# Which side chains suit a nanobody against ribosomal protein bS6?

The nanobody covers one face of the β-sheet of Thermus thermophilus bS6, a protein of the small ribosomal subunit, along with a neighboring loop and the C-terminal tail. This surface mixes exposed hydrophobic side chains with polar and charged ones.

Target sequence: MRRYEVNIVLNPNLDQSQLALEKEIIQRALENYGARVEKVEELGLRRLAYPIAKDPQGYFLWYQVEMPEDRVNDLARELRIRDNVRRVMVVKSQEPFLANA

Starting nanobody: QVQLVESGGGLVQPGGSLRLSCAASGFASLPGFVYYMGWFRQAPGQGLEAVAAINTLSGTPYYADSVKGRFTISRDNSKNTLYLQMNSLRAEDTAVYYCAAQALLFGPEPTFEFYWGQGTLVTVSS

A model of the two together, with the target as the first chain:
Amino acid sequence: MRRYEVNIVLNPNLDQSQLALEKEIIQRALENYGARVEKVEELGLRRLAYPIAKDPQGYFLWYQVEMPEDRVNDLARELRIRDNVRRVMVVKSQEPFLANA
Amino acid sequence: QVQLVESGGGLVQPGGSLRLSCAASGFASLPGFVYYMGWFRQAPGQGLEAVAAINTLSGTPYYADSVKGRFTISRDNSKNTLYLQMNSLRAEDTAVYYCAAQALLFGPEPTFEFYWGQGTLVTVSS
């Protein structure tokens, strides 16, 4: 068990019910892969440096989880299956700041 | 345009206290978001040392062992201001202190980009 931060970029054009469905599916995937969700932040619409799927924006979600290290790659792959999930980036907590300074 | 401006440095006696501030602006223009903010320092003739950091989403702080229990990092989200409260200062804390922000930017590949202030001098001396 180790702490990770899961960054998800969704299709920016989802309505309220579509967004709720995608978030529910994400929550179930996290649970199925043994993730204990510690915190969720819904960052919302953000501009991208370059368009993804011709959209100049994405809808950003952030999850802080504790989960088995050996399940992380499979979780990321599972999350990417949904067409509305444009990007998934999973990182170990605090590592990006200390490694990239 | 992202700007980080440090203030609050100066001369202080050993055992004294000082509060550093970092005023941040321009984050709304980023194609992404600020992921971490923190303080680094560089003493004369030394390399750059991470002092303290805070995850902007969780609020979880990190401290170098050399400052644990003496320094406190905090952030005022409403004013985009980062603070470092420095207590029980020692001569070895003498350095230029830099505010830094790490942003996660989303383009063809996600990247981390660092933004730096110009630094504020802290001198701990009798």

All structures and outcomes here are computed, with no assay behind any of them. Residues are numbered sequentially along each chain, without an antibody numbering scheme. Each step makes one substitution in the parent sequence, meaning the best design so far, and is compared with it.

## 1. Y36Q

If the Y36Q variant were built, would it bind better than the parent sequence?

Probably not; it is predicted to fall short. In CDR1, Y36 hydrogen-bonds to target E5 and the Q94 backbone, and rests against Q94 and F97. Glutamine yields no reliable model of the complex, so a need for the ring is only an inference.

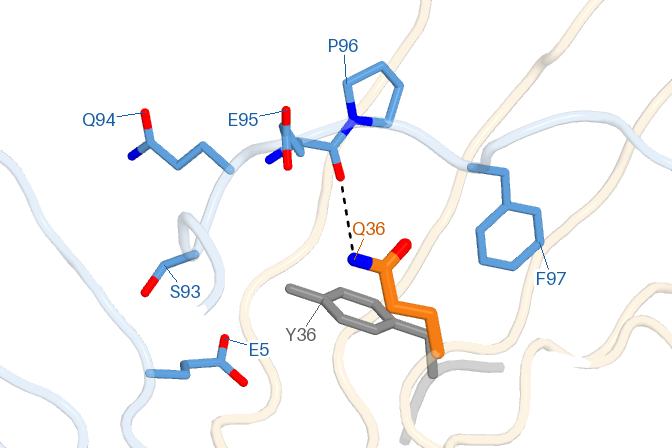
Y36Q is shown near target E5, Q94 and F97, with the old side chain gray, the new one orange and target residues blue. These views use one predicted model apiece and draw its polar contacts as dashes; only those that persist from model to model count as bonds in the text.

## 2. S29E

Should S29E be expected to weaken binding?

No, predicted binding is about the same, and serine stays. Either residue at this CDR1 position makes a backbone hydrogen bond with target R47, which may explain why the side chain matters little. Small contact shifts elsewhere bring no net benefit.

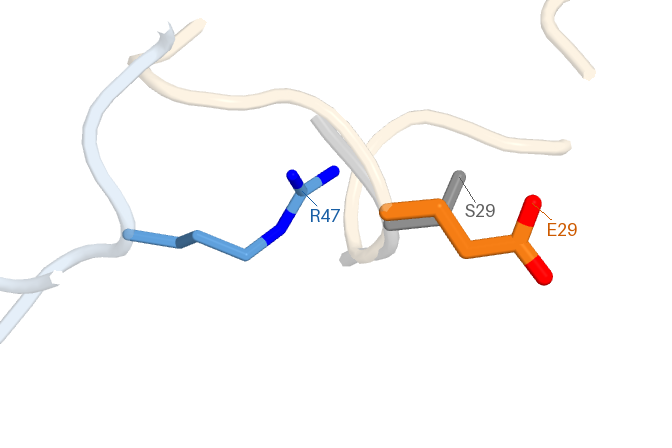
S29E is shown beside target R47.

## 3. F33Y

Is binding gained or reduced with F33Y?

Neither; it is predicted to be essentially unchanged. F33 in CDR1 lies against target L43 and F60. Tyrosine keeps both contacts and adds a hydrogen bond to target N7, perhaps only repaying the cost of taking its hydroxyl out of water. Phenylalanine stays.

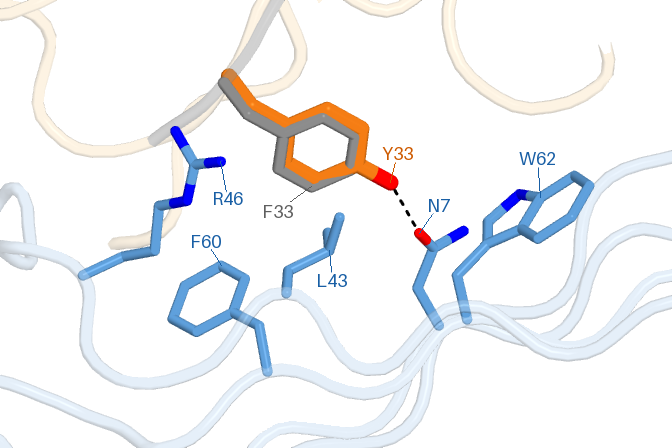
F33Y is shown with target N7, L43 and F60.

## 4. G38M

Does the G38M variant show enhanced affinity over the parent sequence?

No, predicted affinity is greatly diminished. G38 in CDR1 only grazes target F97. Methionine may crowd the target's tail or the nanobody's own side chains, but the variant cannot be placed on the target with enough certainty to tell.

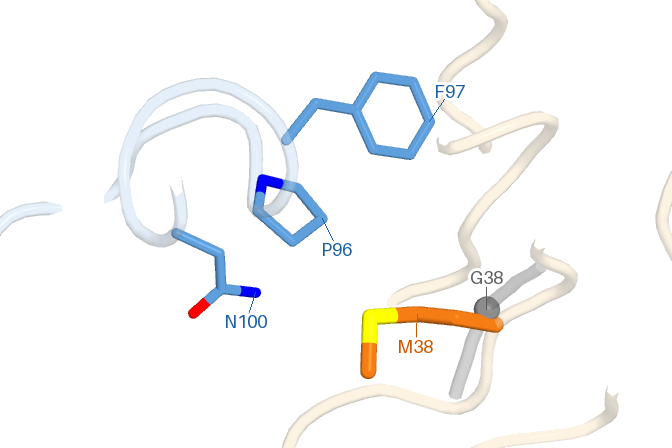
G38M is shown near target P96, F97 and N100.

## 5. Y36H

Does Y36H confer improved recognition of the target?

Yes, predicted recognition improves greatly, and Y36H joins the parent sequence. Histidine still lies against target F97 but gives up tyrosine's hydrogen bonds to E5 and the Q94 backbone, as well as its packing with Q94. Those losses do not explain the gain. Since glutamine fares poorly, one inference is that this spot suits a ring, and a compact one fits best.

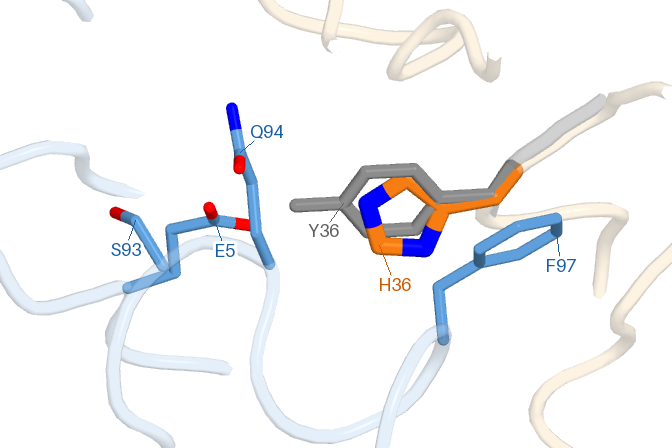
Y36H is shown with target E5, Q94 and F97.

## 6. F106I

Assuming the F106I variant were made, would it beat the parent sequence at binding?

Most likely, yes, according to the prediction, and F106I is carried forward. This CDR3 residue sits on a hydrophobic patch formed by target V9, L48 and F60. Isoleucine keeps those contacts and the backbone hydrogen bonds to target A49 and Y50, dropping only the contact with R87. Its branched shape may fit the patch more comfortably in this design.

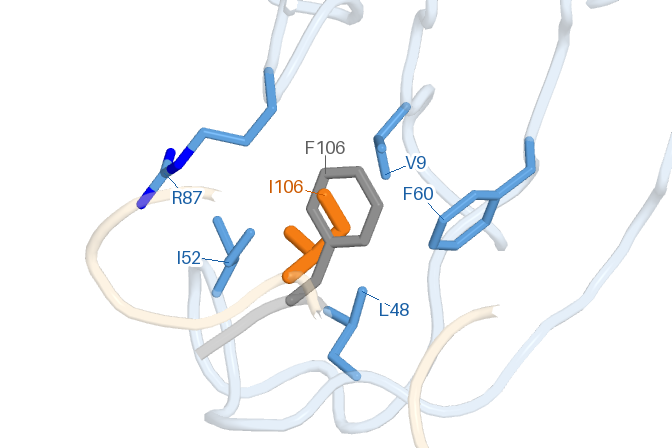
F106I is shown among target V9, L48, F60 and R87.

## 7. L57F

Should the L57F variant bind worse than the parent sequence?

Yes, it is predicted to bind far worse. L57 in CDR2 rests against target E41 and W62, with a backbone hydrogen bond to K39. Phenylalanine keeps all this and reaches target L43, while binder S58 loses contact with W62. The ring may displace its own loop, though the contacts hardly account for so large a drop.

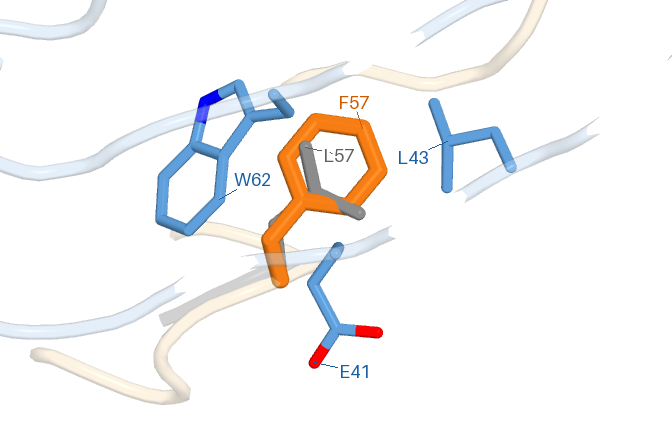
L57F is shown with target E41, L43 and W62.

## 8. H36W

Is binding gained or reduced with H36W?

Reduced, by prediction. Tryptophan keeps the contact with target F97 and adds Q94, and binder Q102 gains a hydrogen bond to the F97 backbone. Yet tryptophan, like tyrosine, ranks below histidine, which supports the idea that a large ring sits awkwardly beside the tail.

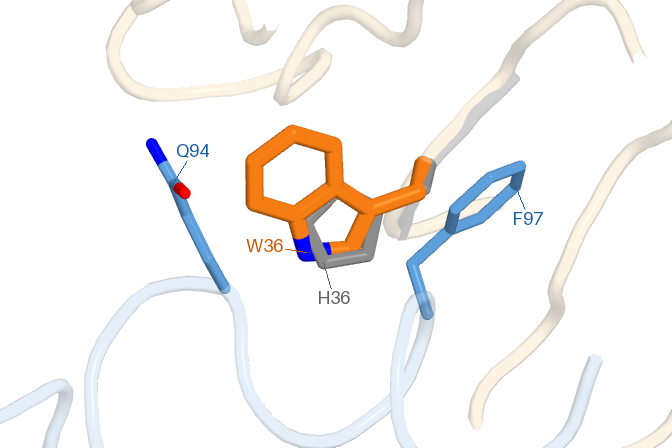
H36W is shown beside target Q94 and F97.

## 9. L57N

Does L57N enhance affinity over the parent sequence?

No, computed affinity is diminished. Asparagine preserves the backbone bond to target K39 and still meets E41 and W62, but a polar amide is probably a poorer partner than leucine for the W62 ring. Together with L57F, this suggests a preference for a medium-sized aliphatic side chain.

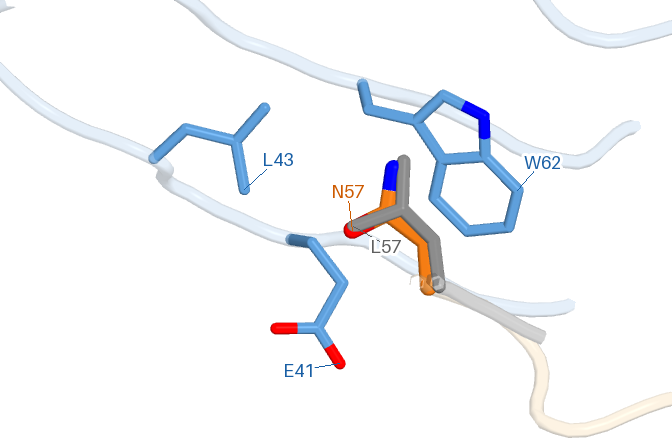
L57N is shown near target E41, L43 and W62.

## 10. F33L

Does F33L improve recognition of the target?

No, modelled recognition worsens. Leucine keeps target F60 and touches R46 but loses L43, and binder L57 loses its contact with target E41. The smaller side chain seems unable to span L43 and F60 as an aromatic ring does.

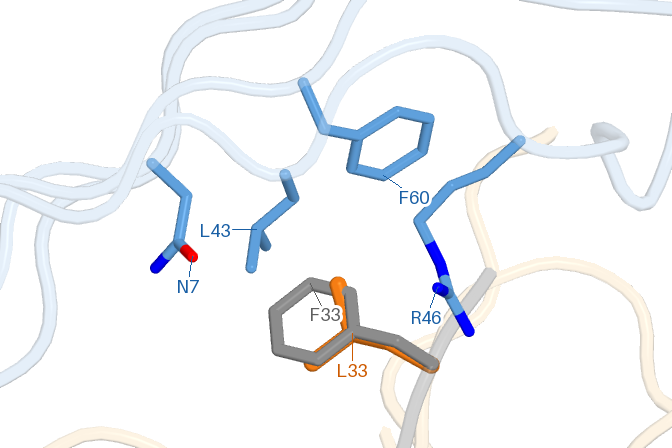
F33L is shown with target L43, R46 and F60.

## 11. I106L

If built, would the I106L variant bind more tightly than the parent sequence?

Probably not; it is expected to fall short. Leucine retains target F60 and the backbone bond to A49, but loses V9, L48 and the bond to Y50. Binder G32 also loses its backbone pairing with target R47, and new contacts elsewhere do not compensate. The two side chains are isomers, so the likely issue is shape.

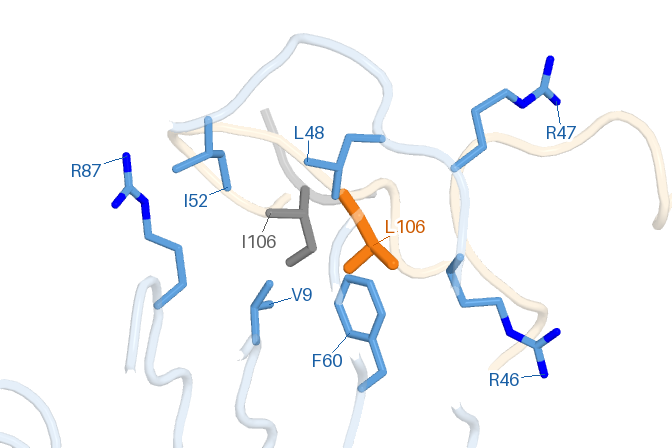
I106L is shown among target V9, R47, L48 and F60.

## 12. F33Y

With H36 and I106 now in the binder, should F33Y weaken binding?

Yes, it is predicted to bind worse than the parent sequence. Tyrosine again hydrogen-bonds to target N7 and covers L43 and F60, now touching R46 too. The contacts do not reveal why a substitution that is neutral in step 3 costs something here, but in neither setting does the added hydrogen bond bring an advantage.

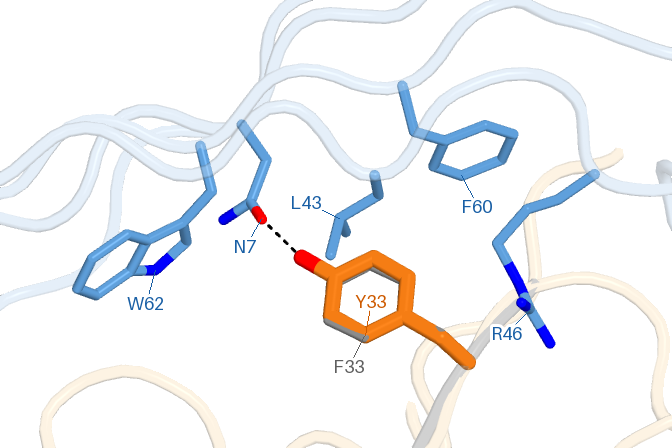
F33Y is shown with target N7, L43, R46 and F60.

## 13. F114W

Is binding gained or reduced with F114W?

Gained, in the prediction, and F114W enters the parent sequence. F114 in CDR3 touches target F97, N100 and A101, whereas tryptophan settles against P96. Binder H36 and A53 also pick up P96, and binder Y62 reaches target E95, while binder F40 loses A101. Proline stacks well on broad aromatic rings, so the benefit may come from reseating the tail around P96.

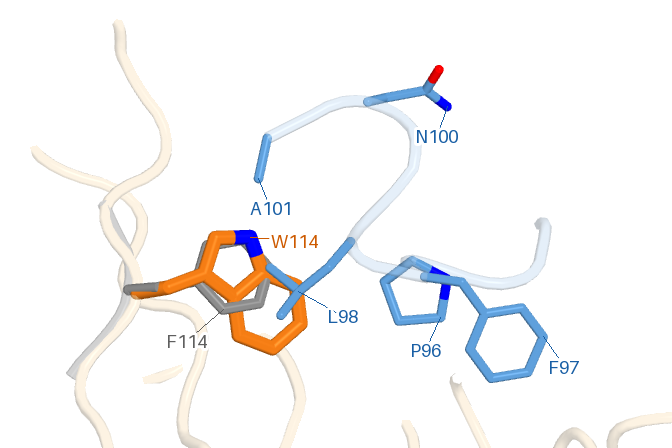
F114W is shown beside target P96, F97, N100 and A101.

## 14. Y35R

Does the Y35R variant have higher affinity than the parent sequence?

No, predicted affinity is comparable. Y35 in CDR1 lies against target E5, N7 and W62 and hydrogen-bonds to each. Arginine instead forms a salt bridge with E5, touches target V91 and bonds to the K92 backbone. One polar network appears to stand in for the other, and tyrosine stays.

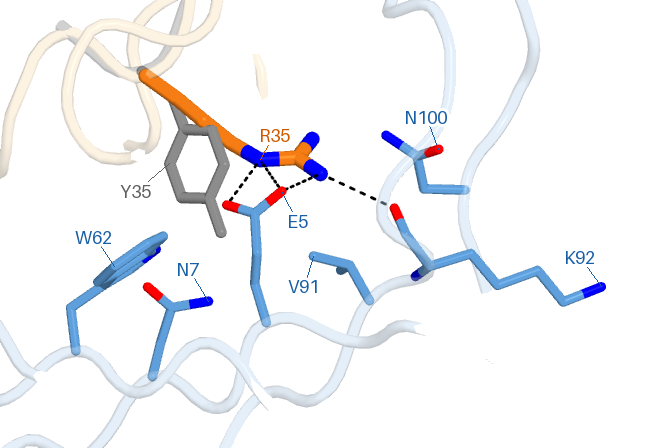
Y35R is shown with target E5, N7, W62, V91 and K92.

## 15. A53L

Does A53L confer better recognition of the target?

No, recognition is predicted to worsen. Both residues at this CDR2 position touch target P96 and F97. With leucine, however, binder H36 loses P96, binder Y35 loses packing with target W62, and binder Y62 with target Q94. Although other contacts form, the extra bulk probably unsettles a close fit.

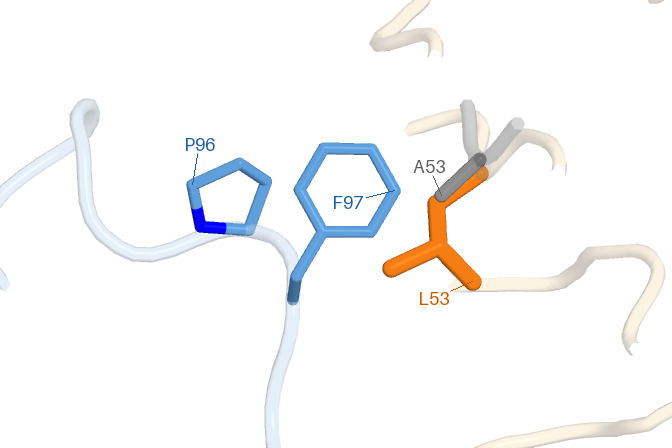
A53L is shown against target P96 and F97.

## 16. F112T

Assuming the F112T variant were built, would it outdo the parent sequence at binding?

Probably not; it is predicted to fall far short. F112 in CDR3 covers target M89 and V91, a hydrophobic pair on the sheet. Threonine is plausibly too short and polar for that role, although there is no dependable model of this variant's complex to confirm it.

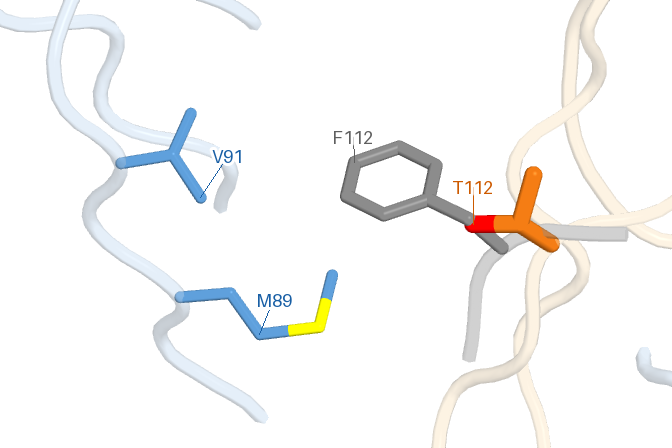
F112T is shown beside target M89 and V91.

## 17. I106F

Should the I106F variant bind worse than the parent sequence?

No, it is expected to bind about the same, and isoleucine stays. Phenylalanine keeps target V9, L48, F60 and the backbone bond to A49, adding contact with R87 and a backbone bond to Y50. Isoleucine's advantage in step 6 is absent now that the binder carries W114, so that preference seems to depend on the rest of the interface.

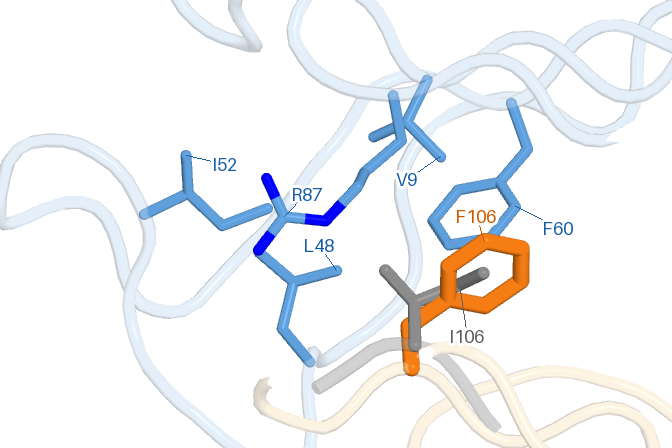
I106F is shown among target V9, L48, F60 and R87.

## Which design comes out best?

The best design carries Y36H, F106I and F114W. It is predicted to bind far better than the starting nanobody, and its interface is modelled with confidence.

Its sequence: QVQLVESGGGLVQPGGSLRLSCAASGFASLPGFVYHMGWFRQAPGQGLEAVAAINTLSGTPYYADSVKGRFTISRDNSKNTLYLQMNSLRAEDTAVYYCAAQALLIGPEPTFEWYWGQGTLVTVSS

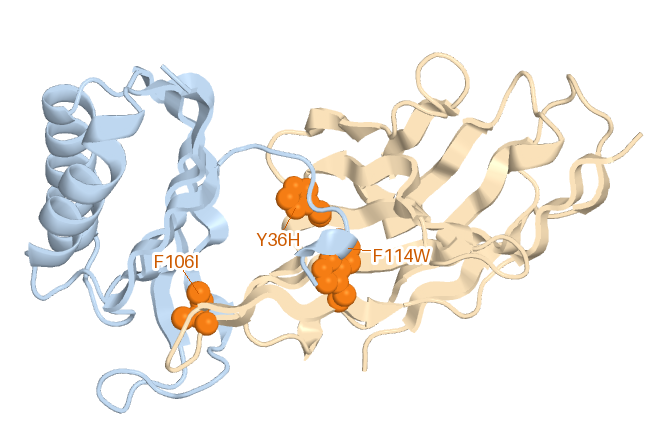
The whole final complex is shown with the target pale blue, the binder pale orange and the side chains that differ from the start as orange spheres.

## What does this target want from a binder?

On the sheet and adjoining loop, the predictions favor hydrophobic side chains of the right shape. These are phenylalanine at binder position 33 across target L43 and F60, leucine at 57 against target W62, isoleucine or phenylalanine at 106 on target V9, L48 and F60, and phenylalanine at 112 over target M89 and V91. Binder residues 32 and 106 pair their backbones with target R47 and A49, while either tyrosine or arginine at 35 serves the polar area around target E5.

At the tail, they favor surrounding target P96 and F97 with a compact histidine at 36, a broad tryptophan at 114 and a small alanine at 53, with glycine kept at 38.

They argue against added bulk at 38, 53 and 57, glutamine or large rings at 36, small polar residues at 57 and 112, and leucine at 33 or 106. Tyrosine at 33 is neutral at best. Extra contacts alone are a poor guide to predicted binding on this surface, where the fit of each side chain appears to matter more.